The target is a SnoaL-like domain-containing protein from the Terrabacteria group.

Target sequence: MSARGAIENVLNRYSIAYDDNDMAEMADTFAEDAVLTMRIAGGDLIGPFEGKPAVMKLMTDSLASQTDQRRHVTTNVAIRKETEDAATVTSYLTLISVQDGKATLLSTAKYEDELVREGDGAWRFTKRHIELDLPY

Starting binder sequence: DEDVEEFRRLLAQAVEVLEEMLEENGFVTESDIKSVIRKVMKENDLDDDDDDDEFQILYFYVYMMFQSFLSKMQRQ

Co-folded model of the target and the binder:
């Protein structure tokens, strides 16, 4: 079986889990030692959020501040480097909010990701950087 | 859910202070944002270190909320 499909599926699982408020599923996309960073509109680096507990705190706090339904639409998935058990991936995010009968484009971003295949055979993020183009 | 309620409370406190600054001065700076978050966290007996995860999450959301009111003078 091709690793590309399994790798792309991790990106999809993250986005769907986020949009469905499924924190257990989202947590399963991260390695225990995962690191997450962000940047907004070329500003200061935010983070690093080191380790799965810190990453998941960001996710749960983020959901607490939301009143809308979101769609993290991931496209343009490009595997930059790949070995049997590691990958570097670039992709785009189109972030859509649905509220009060309207769909609104909130922002766009570039994801820069590192993933490994762990001992259980699952691929997981070891690093996710979110280069967010605009604040929302 | 206790962590979520704490986050909401801290965020609301920081926003209230920054809105007062904005009303008084017409703008806020990134330094203002950081100082207010440190003050709010310290007043709630929390670690106010910039490397703290709670600090960084609050900074992310406060920056998002006030970005349009930031002073350009910091970039001179």
């Amino acid at each position: 079986m091709s690793a590309r499909g399994a790798i792309e599926n991790v990106l999809n699982r993250y986005s769907i889990a986020y949009d469905d408020n499924d924190m257990a599923e989202m947590a399963d996309t991260f390695a225990e030692d995962a690191v997450l960073t962000m940047r907004i509109a070329g500003g200061d680096l935010i983070g690093p959020f080191e380790g799965k507990p810190a990453v998941m705190k960001l996710m749960t706090d983020s959901l607490a501040s939301q009143t809308d339904q979101r769609r993290h639409v991931t496209t343009n998935v490009a595997i930059r480097k790949e070995t049997e058990d590691a990958a570097t991936v670039t992709s785009y995010l189109t972030l859509i909010s649905v509220q009060d009968g309207k769909a609104t484009l909130l922002s766009t971003a570039k994801y820069e990701d590192e993933l490994v295949r762990e001992g259980d055979g699952a691929w997981r993020f070891t690093k996710r950087h979110i280069e967010l183009d605009l604040p929302y | 859910d206790e962590d979520v309620e704490e986050f909401r409370r801290l965020l609301a406190q920081a926003v209230e202070v920054l809105e007062e600054m904005l009303e008084e001065n017409g703008f806020v700076t990134e330094s203002d944002i950081k100082s207010v978050i440190r003050k709010v966290m310290k007043e709630n007996d929390l670690d106010d270190d910039d490397d703290d995860d709670e600090f960084q999450i609050l900074y992310f959301y406060v920056y998002m909320m006030f970005q349009s009111f930031l002073s350009k003078m910091q970039r001179q």

All structures and binding effects described here are computed predictions, not measurements.

## Candidate 1: R8K/Q67L

R8K/Q67L, in binder helices 1 and 3, was inferior to the starting design by the score. Neither design had a reliably predicted placement on the target, so contacts could not explain the difference. The start remained the template, the design on which further mutations were made.

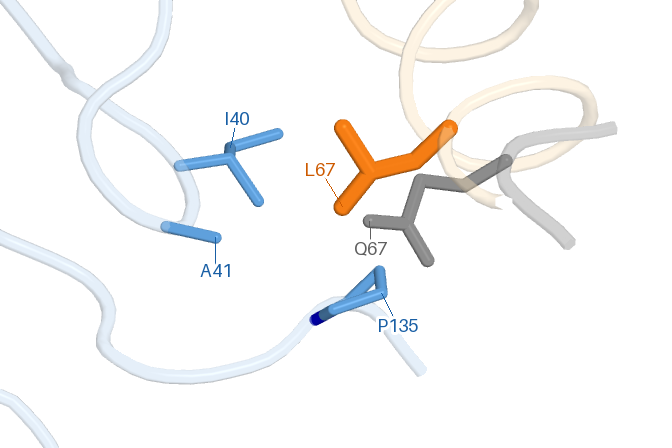
Q67L near target Ile40, Ala41 and Pro135, with the old side chain gray, the new one orange and target residues blue. Only one of the repeated predictions is pictured each time, with dashes for its possible hydrogen bonds; only those that persist from model to model count as bonds in the text.

## Candidate 2: S68N

S68N left the score essentially unchanged. With the larger polar side chain in helix 3, the binder's placement stayed uncertain, and the mutation was set aside.

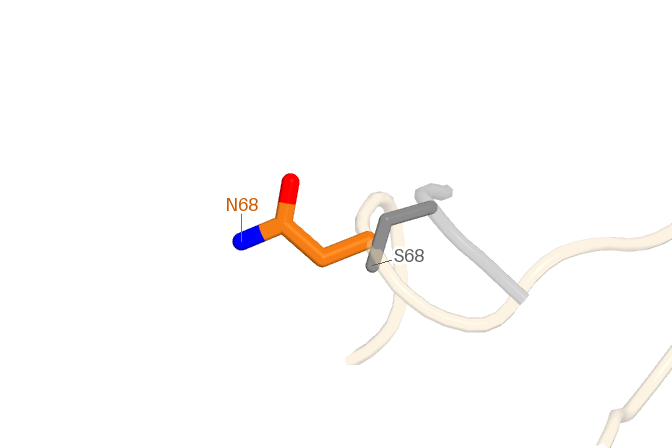
S68N, with no target residue near enough to draw.

## Candidate 3: D53M/I57V

The helix 3 pair D53M/I57V proved inferior by the score. It removed a charge and shortened a hydrophobic side chain, but there was still no dependable model of the complex to interpret.

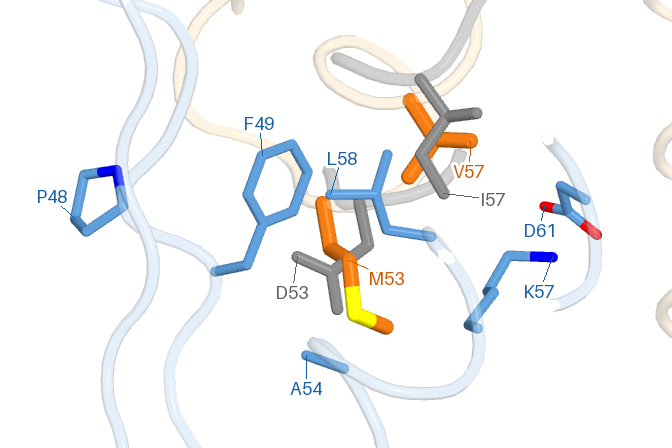
D53M/I57V beside target Phe49, Ala54, Lys57, Leu58 and Asp61.

## Candidate 4: Y61H/Q67L/S68N

Y61H/Q67L/S68N, all in helix 3, was superior by the score and became the template. The binder now had a credible placement. Its His61 lay against target Ser62 and hydrogen-bonded to it, Leu67 rested on target Pro135, and Asn68 grazed the same proline.

Histidine plausibly suited the small polar serine, and leucine the nonpolar proline ring. Only Y61H had not appeared before, but it was not tested alone and may have needed the other two.

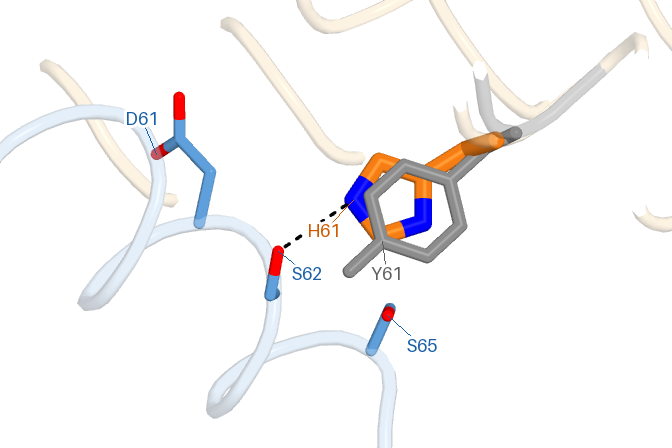
Y61H with target Asp61, Ser62 and Ser65.

## Candidate 5: F60M/N68G

By the score, F60M/N68G was about level with the template, and it was not kept. Binder Phe60 had sat against target Met38, Ile40 and Ile46; methionine gave up Ile40 and reached Leu58. Gly68 lost the marginal contact with target Pro135. This greasy patch appeared to accept a flexible hydrophobe, although the mutations could have offset each other.

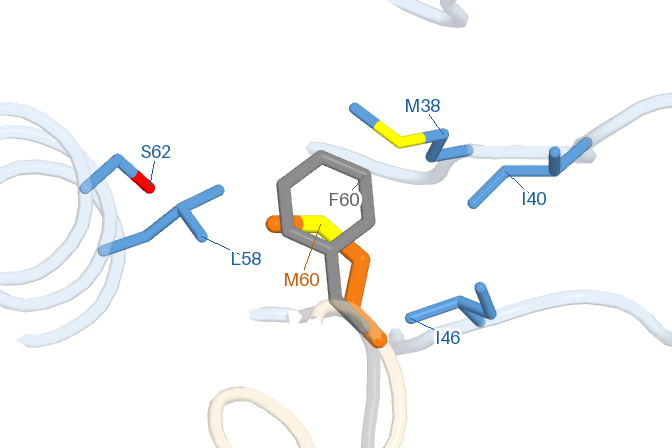
F60M among target Met38, Ile40, Ile46, Leu58 and Ser62.

## Candidate 6: Q56D/I57V

Q56D/I57V was inferior by the score. Binder Gln56 had hydrogen-bonded to the backbone of target Gly47, in a loop, whereas the shorter aspartate kept only the contact with target Phe49. Binder Val57 still met target Phe49, Leu58 and Asp61 but no longer Lys57. The missing hydrogen bond was a plausible cost, though the pair did not isolate it.

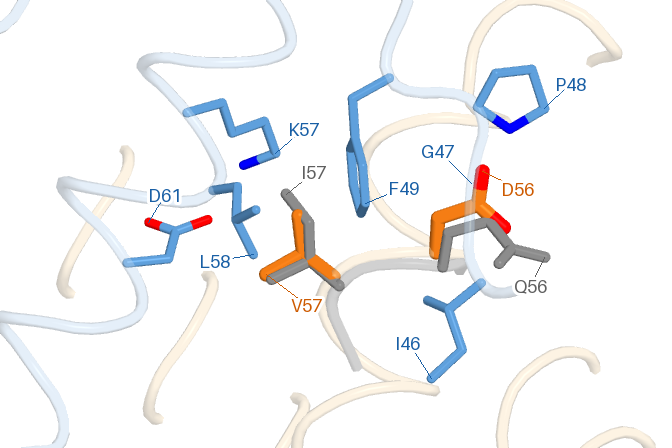
Q56D/I57V near target Gly47, Phe49, Lys57, Leu58 and Asp61.

## Candidate 7: S71R

S71R made no appreciable difference to the score and was not adopted. Binder Ser71, late in helix 3, had made no lasting contact, while arginine reached the backbone of target Pro135 with a hydrogen bond. Binder Leu67 also gained target Ile40, and Asn68 gained target Tyr136. However, binder Glu54 lost its salt bridge to target Lys57, which may have cancelled those gains.

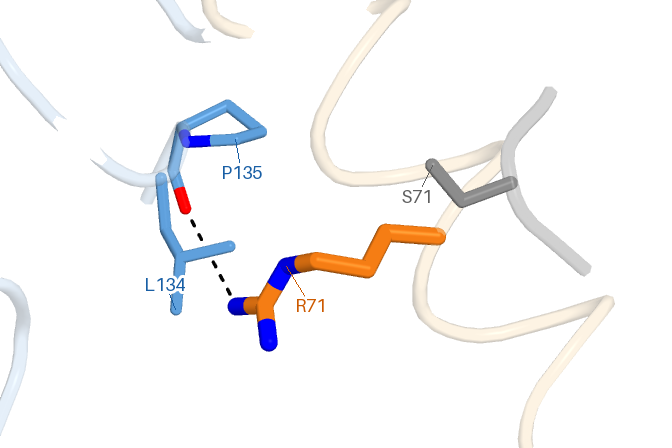
S71R beside target Leu134 and Pro135.

## Candidate 8: R8K/S71R

The combination R8K/S71R was superior by the score, and both mutations entered the template. In helix 1, Arg8 had hydrogen-bonded to the backbone of target Ala64; lysine simply lay against that residue. The gains around binder Arg71, Leu67 and Asn68 recurred, this time with the Glu54 salt bridge intact. Since S71R alone had been neutral, R8K evidently helped in this setting, perhaps by letting both ends of the interface settle together.

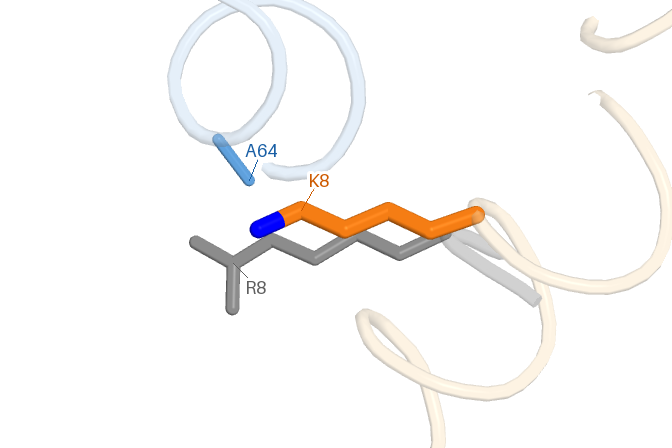
R8K next to target Ala64.

## Candidate 9: F7Y/E30H/K34N

F7Y/E30H/K34N came out inferior by the score. Binder Phe7 had rested against target Asp61, a contact tyrosine did not hold. In helix 2, His30 removed a like-charge approach to target Asp44 but only brushed Ala41, and Asn34 replaced a salt bridge to Asp44 with a hydrogen bond. Binder Lys8 also left target Ala64, so looser contact in either helix could have been responsible.

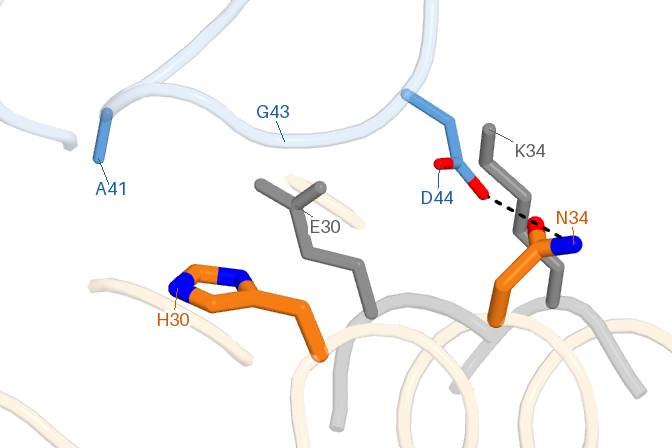
E30H/K34N near target Ala41, Gly43 and Asp44, with the old binder superimposed on the new pose.

## Candidate 10: F7R/Q56N/M64H

The score placed F7R/Q56N/M64H as inferior to the template. Binder Arg7 formed a salt bridge with target Asp61 but approached the like-charged target Lys57. Asn56, like aspartate before it, missed the backbone bond to target Gly47. Binder His64 gave up methionine's contact with target Leu132 and bonded to the backbone of Tyr136.

The binder also lost the Lys8 contact with target Ala64 and the His61 bond to target Ser62. These losses may have outweighed the new polar contacts.

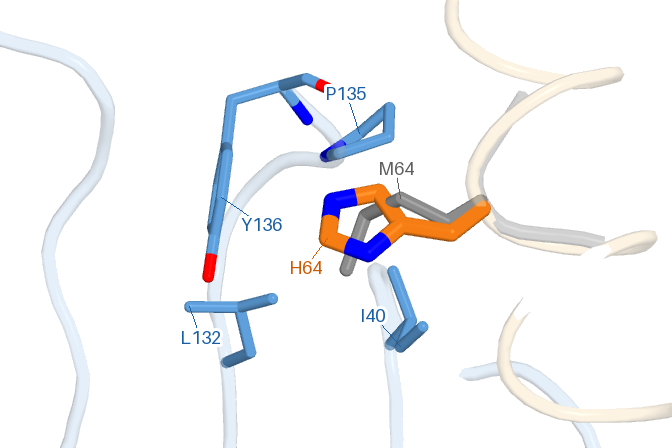
M64H with target Ile40, Leu132, Pro135 and Tyr136.

## Candidate 11: F7L/E30K/K34R

F7L/E30K/K34R was inferior by the score. Binder Leu7 kept the contact with target Asp61, Lys30 turned repulsion from target Asp44 into a salt bridge, and Arg34 preserved the existing bridge. Yet binder Lys8 again left target Ala64, and His61 again lost its bond to target Ser62. Those losses suggested a shifted pose that better charge pairing could not make up for.

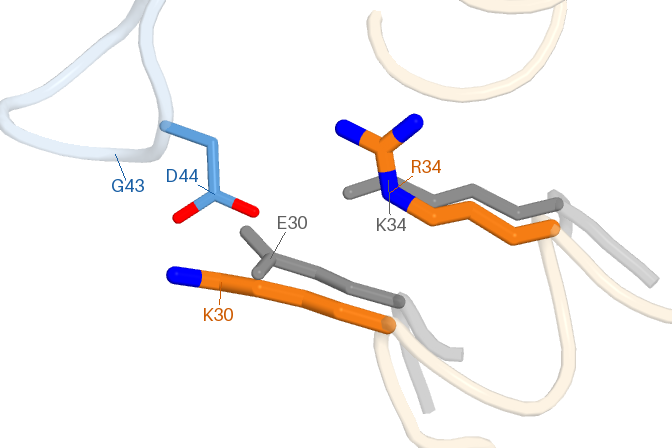
E30K/K34R beside target Gly43 and Asp44.

## Candidate 12: V4A/F60E/H61Y

V4A/F60E/H61Y was far inferior by the score, and the binder could no longer be placed with confidence. The mutations shortened Val4, which had touched target Ala64, put a charge where Phe60 had met the hydrophobic patch, and removed the histidine that bonded to target Ser62. Burying a carboxylate is usually costly, but any of the three could have contributed.

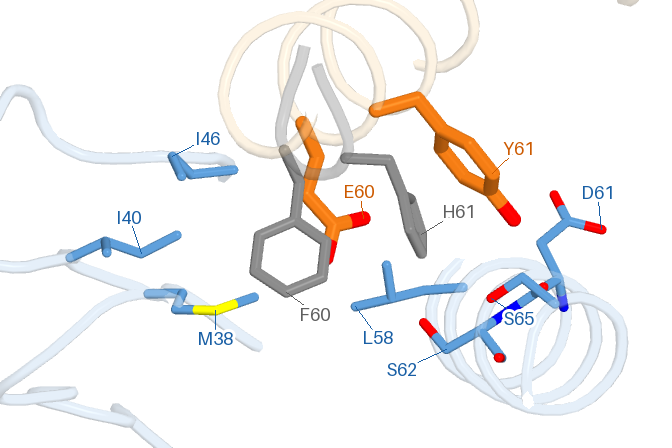
F60E/H61Y with target Met38, Ile40, Ile46, Leu58, Asp61 and Ser62.

## Candidate 13: K34Y/I57W/F60Y

K34Y/I57W/F60Y likewise was greatly inferior by the score and had no reliable placement. Binder Tyr34 lacked the charge that had paired with target Asp44. Trp57 added bulk where isoleucine had fitted against target Phe49, Lys57 and Leu58, and Tyr60 brought a hydroxyl to the nonpolar patch. Crowding was a reasonable, unproven explanation.

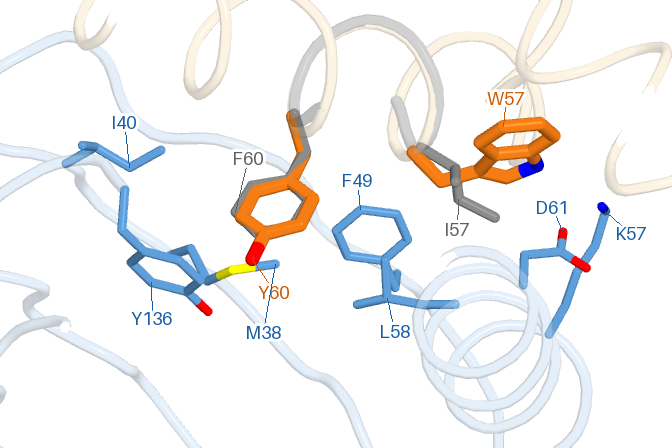
I57W/F60Y near target Met38, Ile40, Phe49, Lys57 and Leu58.

## Candidate 14: M64N

The single mutation M64N was superior by the score and was carried forward. Binder Met64, in helix 3, had touched target Ile40, Leu132, Pro135 and Tyr136. Asparagine kept all but Leu132 and added a hydrogen bond to the Tyr136 backbone. Binder Phe60 picked up Leu132, while Leu67 and Asn68 lost some packing.

A compact amide seemed well suited to the backbone at the target's C-terminus. Histidine had bonded there too in candidate 10, where the accompanying mutations obscured its effect.

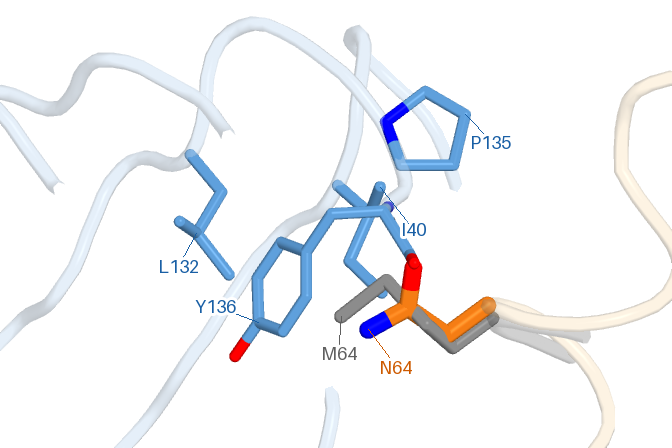
M64N among target Ile40, Leu132, Pro135 and Tyr136.

## Candidate 15: I57V/R75K

With I57V/R75K, the design was superior by the score, and it became the template. Binder Val57 kept target Lys57 and Leu58 and exchanged Phe49 for Asp61. Position 75, at the end of helix 3, made no persistent contact before or after. Binder Asn68 regained target Pro135 and Tyr136, and Arg71 settled against Pro135, although Phe60 left target Leu132.

Helix 3 may have reseated slightly. Valine had also appeared in the inferior candidates 3 and 6, so it could not be credited as a general improvement.

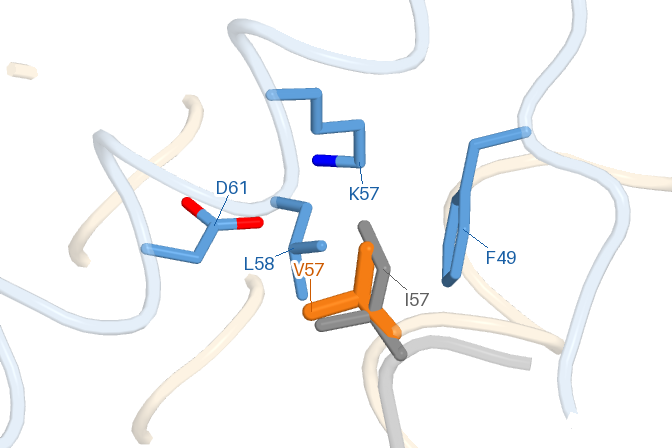
I57V with target Phe49, Lys57, Leu58 and Asp61.

## Candidate 16: D53M

D53M on its own was inferior by the score. Methionine kept the aspartate's contact with target Ala54 and added target Lys57, but neighboring binder Glu54 lost its salt bridge to that lysine. An acidic start to helix 3 probably suited the lysine better than extra nonpolar contact did.

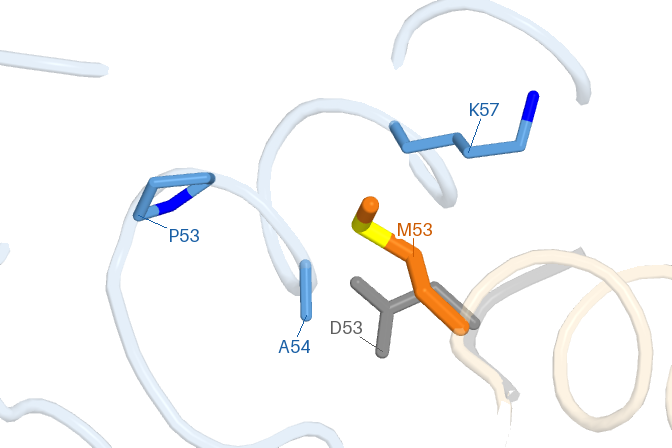
D53M near target Pro53, Ala54 and Lys57.

## Candidate 17: R9K/A14G

R9K/A14G, in helix 1, was far inferior by the score. Neither position held a target contact before or after, yet binder Lys8 lost target Ala64 and Glu54 lost its salt bridge. Direct contacts did not explain so large a drop; glycine may have destabilized the helix.

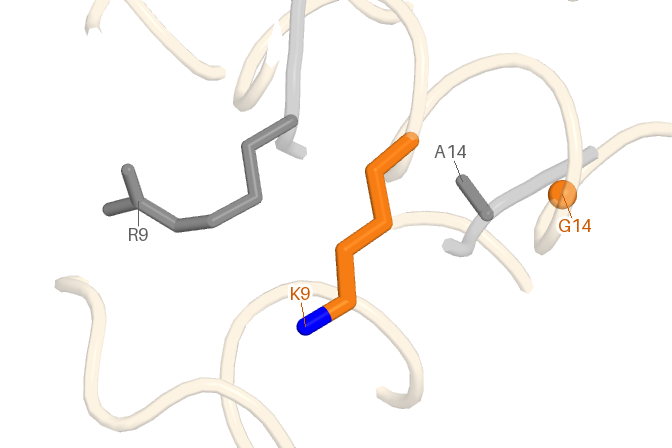
R9K/A14G, with no target residue within drawing range.

## The resulting design

Candidate 15 was the best overall, far superior to the start by the score and with a confidently predicted interface. It carried R8K/I57V/Y61H/M64N/Q67L/S68N/S71R/R75K.

Final binder sequence: DEDVEEFKRLLAQAVEVLEEMLEENGFVTESDIKSVIRKVMKENDLDDDDDDDEFQVLYFHVYNMFLNFLRKMQKQ

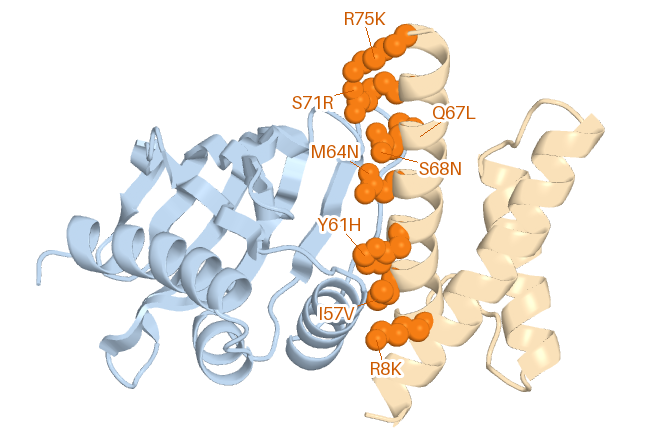
The final complex, with the target pale blue, the binder pale orange and side chains that differ from the start as orange spheres.

## What the predictions favored

Binder helix 3 carried most of the modelled interface. The predictions favored a hydrophobe at position 60, phenylalanine or possibly methionine, against target Met38, Ile40 and Ile46, with Tyr59, Tyr63 and Leu67 covering the same patch. They favored a modest branched side chain at 57 beside target Leu58.

Around this core, the preferred binder residues were polar ones of the right reach: Gln56 for the target Gly47 backbone, His61 for target Ser62, and Asn64 for the target Tyr136 backbone. Binder Leu67, Asn68 and Arg71 gathered around target Pro135. Acidic binder residues at 53 and 54 suited the region of target Lys57, while Val4, Phe7 and Lys8 held helix 1 against target Asp61 and Ala64.

The changes to avoid, mostly inferred from combined mutations, were a charge or hydroxyl at binder position 60, bulk at 57, a shorter side chain at 56, replacement of Phe7 and glycine within helix 1. Added salt bridges to target Asp44 or Asp61 brought no predicted gain in designs that lost contacts with target Ser62 and Ala64.